# Nanobody design against a DUF3006 domain-containing protein from Halobacteria

The surface addressed here poses a problem of mixed chemistry. One side is a helix studded with arginine, lysine and acidic residues, with only small greasy patches between them. The other side is a set of strands and loops carrying several acids and an exposed valine. A binder has to find hydrophobic contact in the gaps while placing its charges beside opposite ones.

All structures and outcomes in this document are computational predictions from a structural model, not measurements; the effects are likely, but no experiment has verified them.

Target, DUF3006 domain-containing protein: MDGTYTGVIDRIEDGGIAVILLEENEQVIEQVDVPADRLPEPAQTDGGVLSVTFEEGEITSIEYRPDATRDRRESAQAKLDRLSEKLSDREE

Starting nanobody: QVQLQESGGGLVQAGGSLRLSCAASGNILSLYAAGWYRQAPGKEREFVAGIAYGYTKYADSVKGRFTISRDNAKNTVYLQMNSLKPEDTAVYYCAAEPSESTEYYWGQGTQVTVSS

Co-folded model of the target and the binder:
């Protein structure tokens, strides 16, 4: 795996392991586990968005993306609203 | 295929508590959004609570009494129901949208009965 991918922090588990979902074209393609202390300080929250760079299958950099994080949080609220409305409308 | 299974329903006295669970199985990476609905006999199904990442939403009738949470490691969503009232009696349904899916999945429902 080579290149830079969008990563989203799904959770940080007990013991300090961050579970990152890698995305391509806004779809999750893979999960990676990274010690939380490898994350940039502002990125240590659920839903934080990262740029994750791989070289020869190894992570060589992790960068926090504050604008993408804000946009992701707004999308999560919209998805929650849509889920509750759509599901109530599907009584067929 | 993704399946949702509710559990934790039952008979409880007014003022009591129950915790519902909704476990997702199948080939999923994560649950991005999930929620609880309920339907009493002869009534329309109504929204109870929903969760997406750090955001939660509650119907006004349950605010302060019910709490939704999730455990992403187990792909499980919970509804903690406190201070239950007879009007909370219903079949409770879990609904979820797995990560980056356009599909919505429903559980089979679990009966909650609150006696006065």
């Amino acid at each position: 795996m080579d290149g830079t991918y969008t990563g989203v922090i799904d959770r940080i588990e007990d013991g300090g392991i961050a579970v990152i979902l890698l995305e391509e074209n806004e779809q999750v393609i893979e999960q990676v586990d990274v010690p939380a202390d490898r994350l940039p300080e502002p990125a240590q929250t659920d839903g934080g968005v990262l740029s994750v760079t791989f070289e020869e299958g190894e992570i060589t950099s992790i960068e926090y993306r504050p604008d993408a994080t804000r946009d992701r949080r707004e999308s999560a609220q919209a998805k929650l609203d849509r889920l509750s409305e759509k599901l109530s409308d599907r009584e067929e | 295929q993704v399946q949702l299974q509710e559990s934790g329903g039952g008979l409880v006295q007014a003022g009591g508590s129950l915790r519902l669970s909704c476990a997702a199985s199948g080939n999923i990476l994560s649950l991005y959004a999930a929620g609880w609905y309920r339907q009493a006999p002869g009534k329309e199904r109504e929204f109870v609570a929903g969760i997406a990442y750090g955001y939660t939403k509650y119907a006004d009738s349950v605010k302060g009494r019910f709490t939704i949470s999730r455990d992403n490691a187990k792909n499980t969503v919970y509804l903690q129901m406190n201070s239950l009232k007879p009007e909370d009696t219903a079949v409770y349904y879990c609904a979820a949208e797995p990560s980056e899916s356009t599909e919505y999945y429903w559980g089979q429902g679990t009966q909650v009965t609150v006696s006065s």

On the target, the helix runs through Arg72, Arg73, Ala76, Lys79, Leu80, Asp81 and Leu83. Asp10, Val28, Glu26 and Asp46 lie on the strands and loops. In the starting design, the binder's Tyr53 and Tyr55 (CDR2) lie against the target's Arg72, Arg73 and Ala76, its Lys57 pairs with the target's Asp81, and its Glu97 (CDR3) pairs with Lys79. CDR1 reaches Val28 through Leu29. Each variant is compared with the current lead, the best design up to that point.

1. Variant 1 puts valine in place of Ser30 and proline in place of Tyr32, both in CDR1. By the score it is level with the starting design, which stays the current lead. Ser30 only grazes the target's Asp10 and Leu21, whereas Val30 settles against Val28. Tyr32 has slight contact with Glu23 and Val28, and Pro32 has none that lasts. The small hydrophobic gain at 30 may be offset by the loss at 32, though the pair cannot be separated.

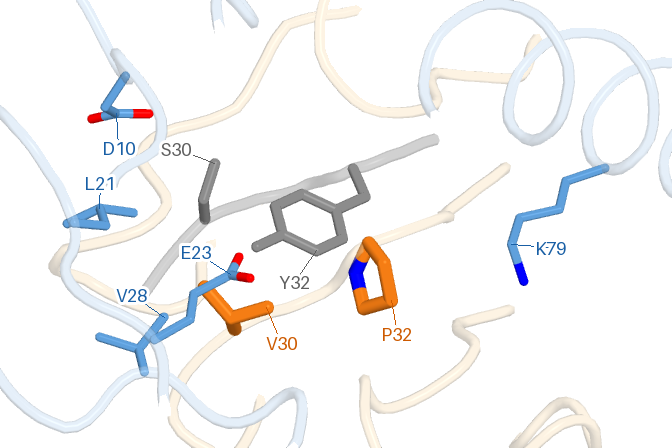
Variant 1, valine in place of Ser30 and proline in place of Tyr32, with the old side chains gray, the new ones orange and target residues including Asp10, Leu21 and Val28 blue. Dashes in these pictures mark polar contacts in a single prediction; the description keeps to bonds found in a majority of the models.

2. Variant 2 places arginine in place of Ser30 and tryptophan in place of Glu97. It is superior by the score and becomes the current lead. Arg30 forms a salt bridge with the target's Glu23 and lies along Leu21, although it also sits near the like-charged Arg72. At 97, a salt bridge with Lys79 gives way to an aromatic ring resting on Lys79 and Leu83. The whole binder shifts, and its Tyr32 now lies on Ala76 and hydrogen-bonds to that residue's backbone. A broad ring probably covers this mixed patch better than a lone acid does, but the two edits share the credit.

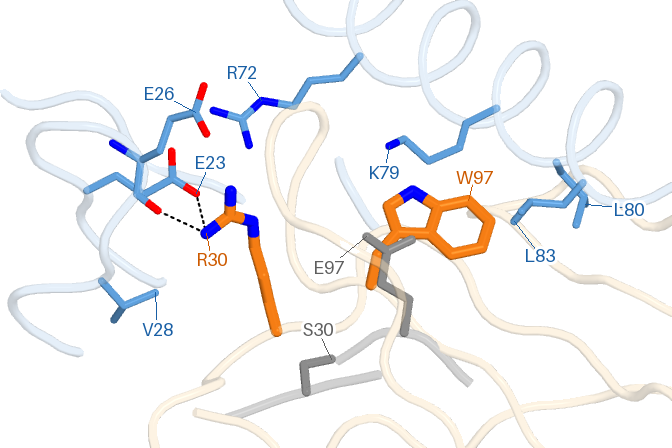
Variant 2, arginine in place of Ser30 and tryptophan in place of Glu97, near the target's Glu23, Arg72, Lys79 and Leu83.

3. Variant 3 carries one edit, tyrosine in place of Glu100 in CDR3. No real change in affinity is expected, and the current lead stands. Glu100 hydrogen-bonds to the target's Ser75 through its side chain and to Lys79 through its own backbone. Tyr100 gives up both and lies against Glu26 instead, while the neighboring Ser101 loses its hydrogen bond to Glu26. New aromatic contact seems to make up for the lost polar ones.

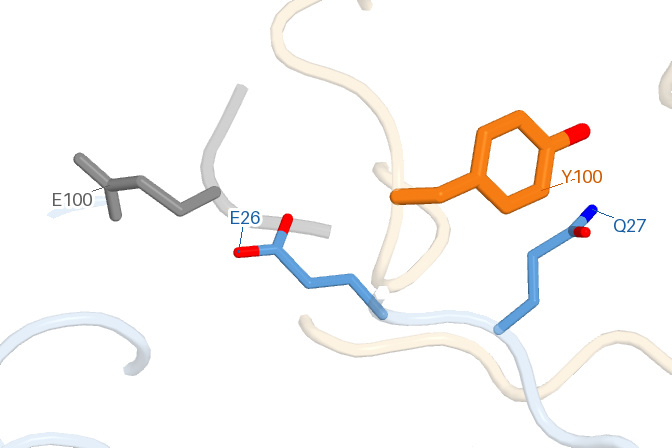
Variant 3, tyrosine in place of Glu100, near the target's Glu26 and Gln27, with the old binder laid onto the new pose.

4. Variant 4 combines valine in place of Ala33, aspartate in place of Tyr53 and serine in place of Thr102. It is expected to enhance affinity by a large margin and is the new current lead. Val33 fills space against the target's Ala76, Lys79 and Leu80, where Ala33 makes no steady contact. Tyr53 lies across Asp46, Gly47, Arg72, Arg73 and Ala76; Asp53 touches little of this. Position 102 has only slight contact with Lys79 either way. Elsewhere, Arg30 gains a hydrogen bond to the backbone of Asp10. The extra bulk of valine is a plausible contributor, but no single edit can be given the credit.

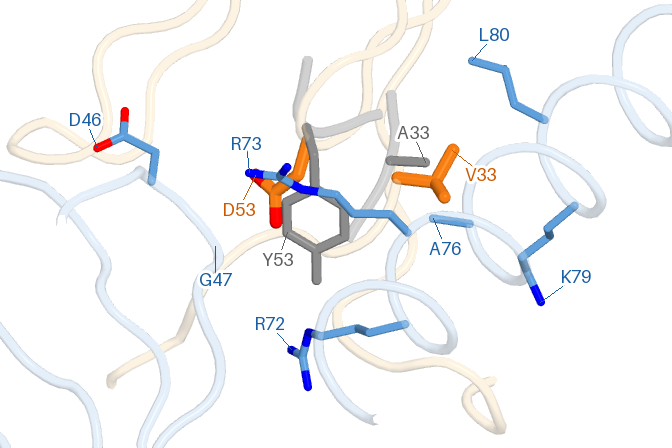
Variant 4, valine in place of Ala33 and aspartate in place of Tyr53, near the target's Asp46, Arg72, Ala76, Lys79 and Leu80.

5. Variant 5 brings tyrosine in place of Asp53, asparagine in place of Trp97 and lysine in place of Ser101. It is inferior by the score, so the current lead is kept. Tyr53 regains its broad contact with the target's Asp46, Gly47, Arg72 and Ala76, and Lys101 forms a salt bridge with Glu26. Against these gains, Asn97 merely brushes Lys79 where Trp97 covers both Lys79 and Leu83, and Arg30 loses its bond to the backbone of Asp10. The smaller, polar Asn97 may be part of the cost.

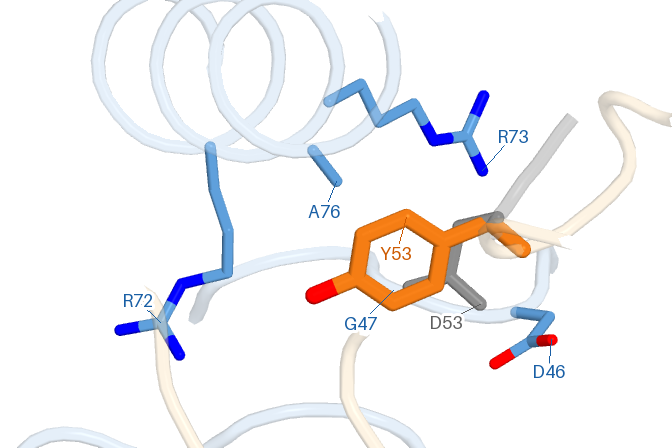
Variant 5, showing tyrosine in place of Asp53 near the target's Asp46, Gly47, Arg72, Arg73 and Ala76.

6. Variant 6 has threonine in place of Ile28 and serine in place of Leu29. It is expected to hurt, and the current lead does not change. Ile28 lies against the target's Val28, and Thr28 loses that contact. Ser29 moves closer to Val28 than Leu29 does, but it is a small polar residue beside a greasy one. Less hydrophobic surface at this edge is the likely reason, with the two edits inseparable.

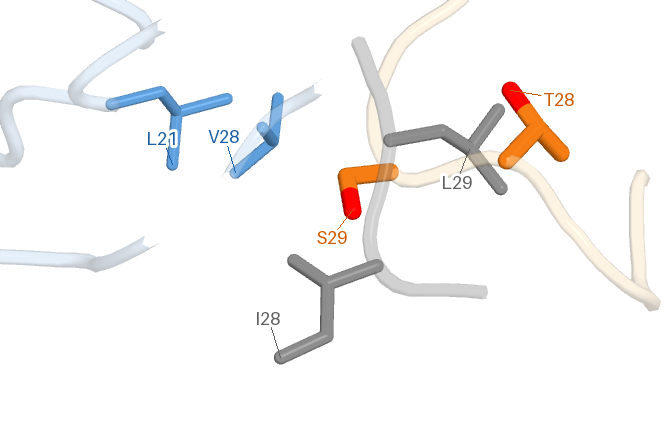
Variant 6, threonine in place of Ile28 and serine in place of Leu29, near the target's Leu21 and Val28.

7. Variant 7 joins valine in place of Ile28, lysine in place of Tyr32 and leucine in place of Lys57. It is expected to reduce affinity severely, and the current lead remains. The model cannot place this binder reliably, so its new contacts cannot be read. What is at stake is clearer: Tyr32 touches the target's Arg72, Ser75, Ala76 and Lys79, and Lys57 pairs with Asp81 and hydrogen-bonds to Ser84. A lysine at 32 would put positive charge near Arg72 and Lys79, which may be one of the faults.

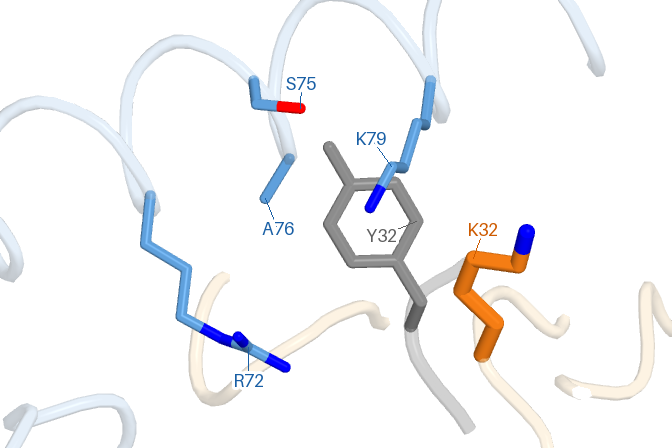
Variant 7, showing lysine in place of Tyr32 near the target's Arg72, Ser75, Ala76 and Lys79.

8. Variant 8 sets serine in place of Asp53 and glycine in place of Ser99. By the score it is far inferior, and the current lead holds. Ser53 grazes the same target residues as Asp53, namely Asp46, Gly47 and Arg73. Ser99 rests on Glu26, and Gly99, with no side chain, does not. Arg30 again loses its bond to the backbone of Asp10, while Tyr32 gains one to Ser75. These modest changes do not fully explain so large a drop.

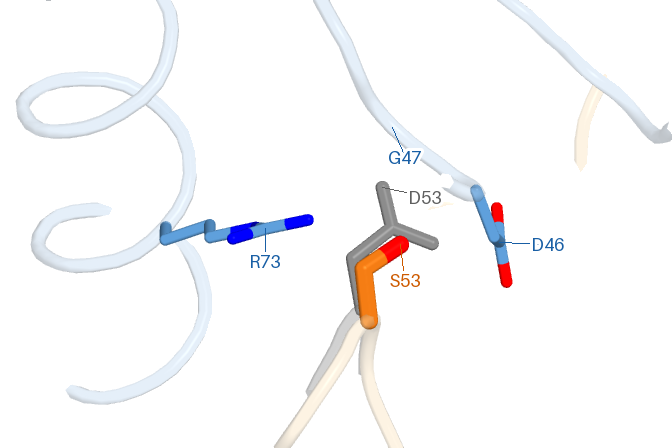
Variant 8, showing serine in place of Asp53 near the target's Asp46, Gly47 and Arg73.

9. Variant 9 makes a single edit, serine in place of Tyr104, near the end of CDR3. It is expected to help, and it becomes the current lead. Neither Tyr104 nor Ser104 has steady contact with the target. The changes appear nearby: Ser99 now hydrogen-bonds to the target's Glu26, and so does the backbone of Glu100. The smaller side chain may let the loop settle differently, but the contacts do not establish this.

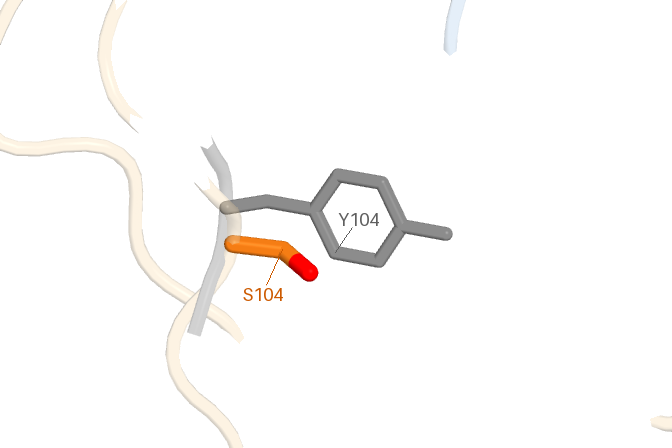
Variant 9, serine in place of Tyr104, with no target residue close enough to be drawn.

10. Variant 10 introduces arginine in place of Ala52 and glutamate in place of Asp53. A large loss of affinity is expected, and the current lead is retained. On paper there are gains: Arg52 hydrogen-bonds to the target's Gln77, and Glu53 forms a salt bridge with Arg72. Yet Arg52 also sits close to Arg73, Glu53 stays close to Asp46, and Arg30 loses its bond to the backbone of Asp10. Repulsion between like charges may outweigh the new pairings.

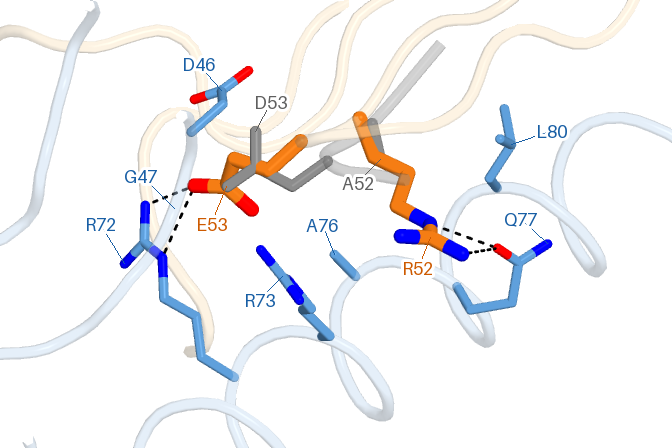
Variant 10, arginine in place of Ala52 and glutamate in place of Asp53, near the target's Asp46, Arg72, Arg73 and Gln77.

11. Variant 11 tests glutamine in place of Tyr55 on its own. It is far inferior by the score, and the current lead stays put. Tyr55 lies over the target's Gln77, Leu80 and Asp81 and hydrogen-bonds to Asp81. Gln55 keeps none of that, making only a hydrogen bond to the backbone of Arg73. Losing the aromatic ring is the probable cause.

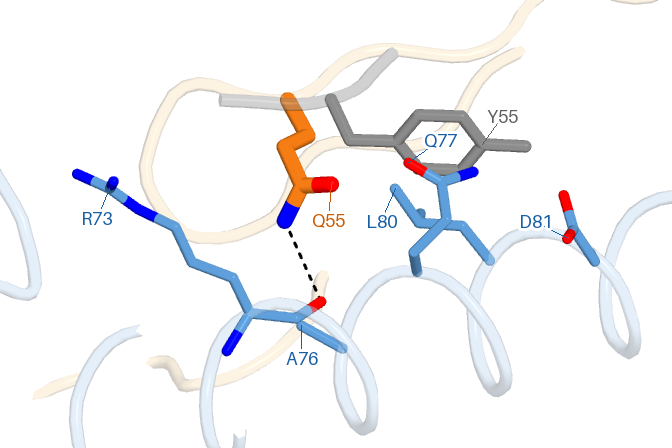
Variant 11, glutamine in place of Tyr55, near the target's Arg73, Gln77, Leu80 and Asp81.

12. Variant 12 swaps in alanine in place of Ser99. It is predicted to bind about as well as the current lead, which is not replaced. Ser99 both touches the target's Glu26 and hydrogen-bonds to it; Ala99 keeps the touch and drops the bond. That bond therefore seems to add little.

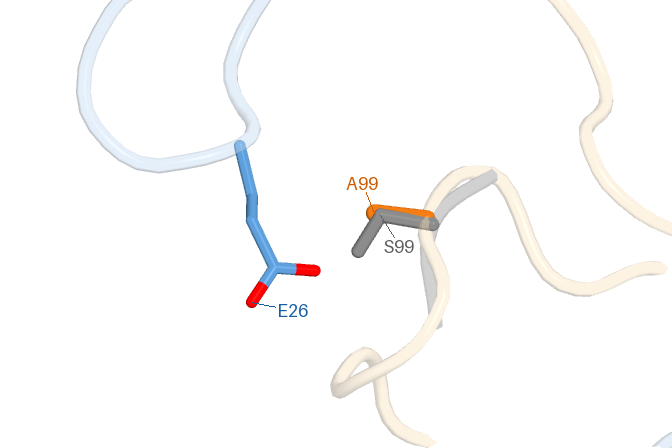
Variant 12, alanine in place of Ser99, near the target's Glu26.

13. Variant 13 contains tryptophan in place of Asp53, methionine in place of Tyr55 and arginine in place of Ser101. It is expected to hurt badly, leaving the current lead as it was. Trp53 spreads over the target's Asp46, Gly47, Arg72, Arg73 and Ala76, and Arg101 forms a salt bridge with Glu26. Met55, however, reaches only Gln77, losing Leu80 and Asp81. The missing tyrosine is a likely contributor, in keeping with variant 11, although three edits change together.

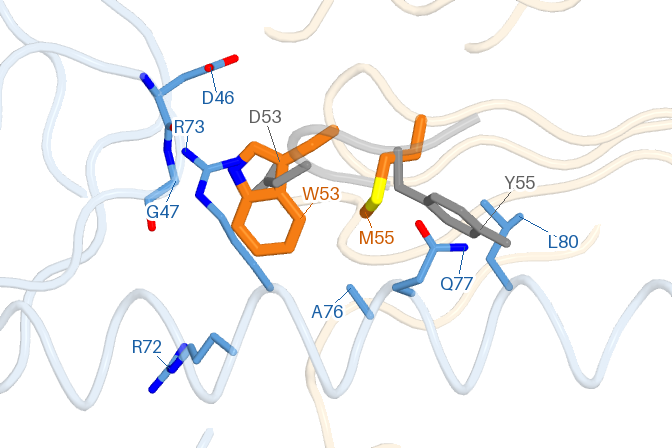
Variant 13, showing tryptophan in place of Asp53 and methionine in place of Tyr55 near the target's Asp46, Arg72, Gln77 and Leu80.

14. Variant 14 holds one edit, proline in place of Ser101. It is inferior by the score and is not carried forward. Ser101 hydrogen-bonds to the target's Glu26 through both its side chain and its backbone. Pro101 only skims Glu26, and the bond from Ser99 goes too. Proline has no hydroxyl and a restricted backbone, which fits the loss.

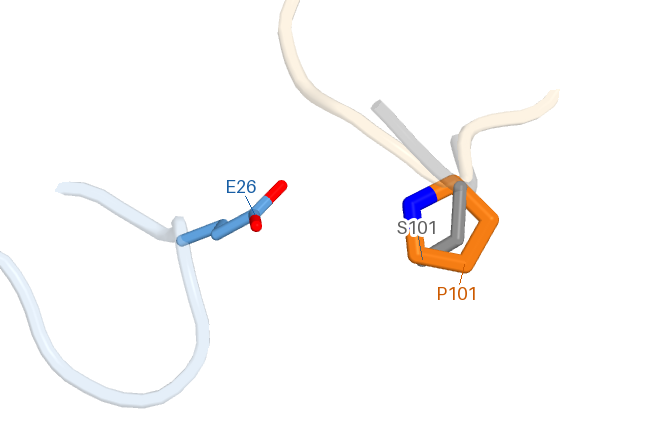
Variant 14, proline in place of Ser101, near the target's Glu26.

15. Variant 15 pairs aspartate in place of Leu29 with serine in place of Arg30. Affinity is expected to fall sharply, and the current lead persists. Arg30 forms salt bridges with the target's Asp10 and Asp46 and lies on Val8; Ser30 keeps just a hydrogen bond to Asp10. Asp29 pairs with Arg11 but sits close to Asp10. Trading a positive charge for a negative one beside these acids is a reasonable explanation for the pair.

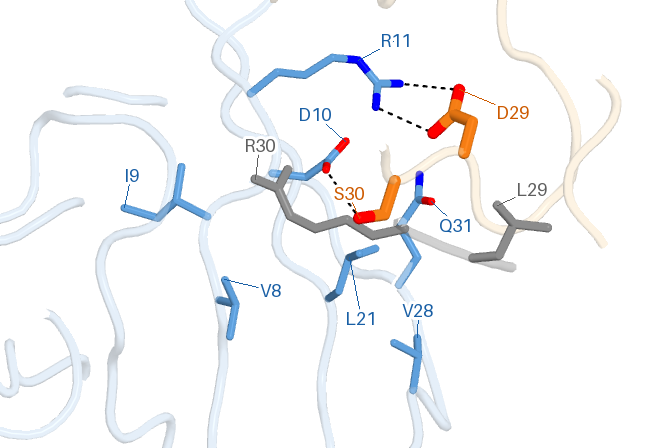
Variant 15, aspartate in place of Leu29 and serine in place of Arg30, near the target's Val8, Asp10, Arg11 and Val28.

16. Variant 16 unites leucine in place of Arg30, lysine in place of Tyr55 and arginine in place of Glu100. It is far inferior by the score, so the current lead is unaltered. The binder moves to a different placement. Leu30 finds no steady contact, Lys55 barely meets the target's Gln77 and Leu80, and Arg100 rests on Ser75 where Glu100 pairs with Arg82. Several charge pairings vanish at once, which may explain the drop without singling out an edit.

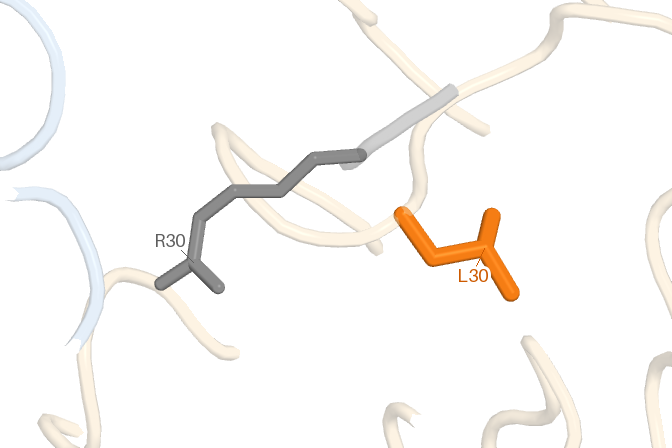
Variant 16, showing leucine in place of Arg30 with the old binder laid onto the new pose and no target residue close enough to be drawn.

17. Variant 17 changes one residue, placing histidine in place of Asp53. It is expected to reduce affinity greatly, and the current lead is kept. His53 lightly touches the target's Gly47, Arg72 and Ala76, while Asp53 sits near the like-charged Asp46, so local contacts do not account for the result. Elsewhere, Ile28 loses Val28 and Gln31, and Arg30 loses the backbone of Asp10. That last loss accompanies every replacement of Asp53 tried, which suggests that Asp53 helps to hold CDR1 in place.

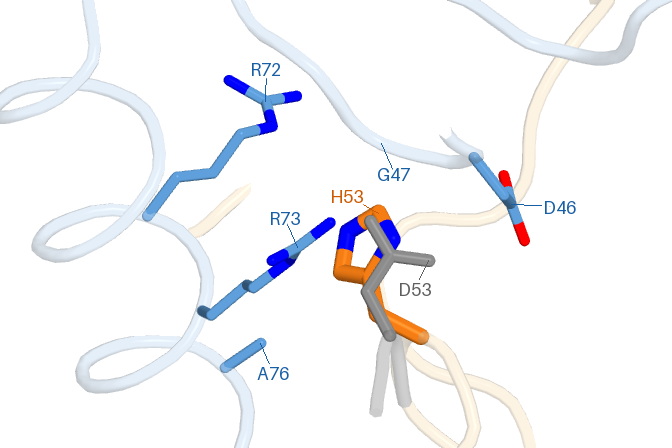
Variant 17, histidine in place of Asp53, near the target's Asp46, Gly47, Arg72 and Ala76.

The best design overall is variant 9, predicted to be far superior to the starting nanobody. It carries Arg30, Val33, Asp53, Trp97, Ser102 and Ser104.

Best design: QVQLQESGGGLVQAGGSLRLSCAASGNILRLYVAGWYRQAPGKEREFVAGIADGYTKYADSVKGRFTISRDNAKNTVYLQMNSLKPEDTAVYYCAAWPSESSESYWGQGTQVTVSS

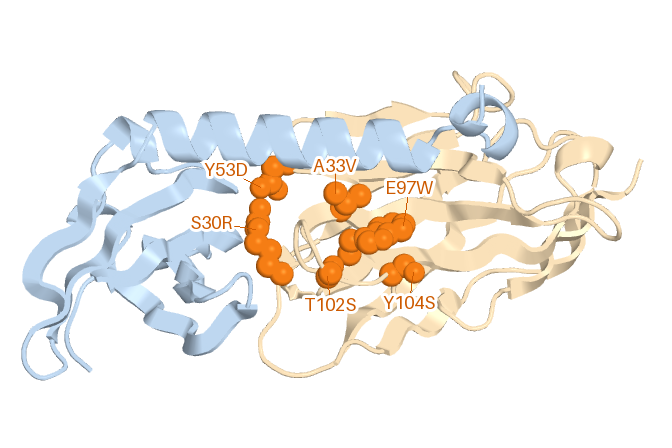
The whole complex of the best design, with the target pale blue, the binder pale orange and the side chains that differ from the start shown as orange spheres.

## What this target wants from a binder

The predictions favor an aromatic anchor at binder position 55. Tyrosine there covers the target's Gln77, Leu80 and Asp81; glutamine alone costs a great deal, and methionine and lysine appear only in poor combinations. Position 53 favors aspartate. Histidine alone is strongly unfavorable, and the other replacements all do badly in company, even those that make more contact.

Arginine suits position 30, beside the target's Asp10 and Asp46, though its effect is never isolated. Tyrosine at 32, valine at 33 and tryptophan at 97 look well matched to the helix, again with shared credit. Hydrophobic residues at 28 and 29 appear to suit the area around the target's Val28, but only combined edits test them.

Near the target's Glu26, serine at 101 is preferred to proline, and the salt bridges offered by lysine or arginine there do not rescue their combinations. Position 99 tolerates alanine, while glycine appears only in a poor pair. Serine at 104 is expected to help without touching the target.

What to avoid is added positive charge facing the target's Arg72, Arg73 and Lys79, and negative charge near Asp10, although both cautions rest on combined edits. A longer list of contacts is no guarantee of a better prediction: several variants gain a salt bridge or a broad aromatic contact and still fall behind.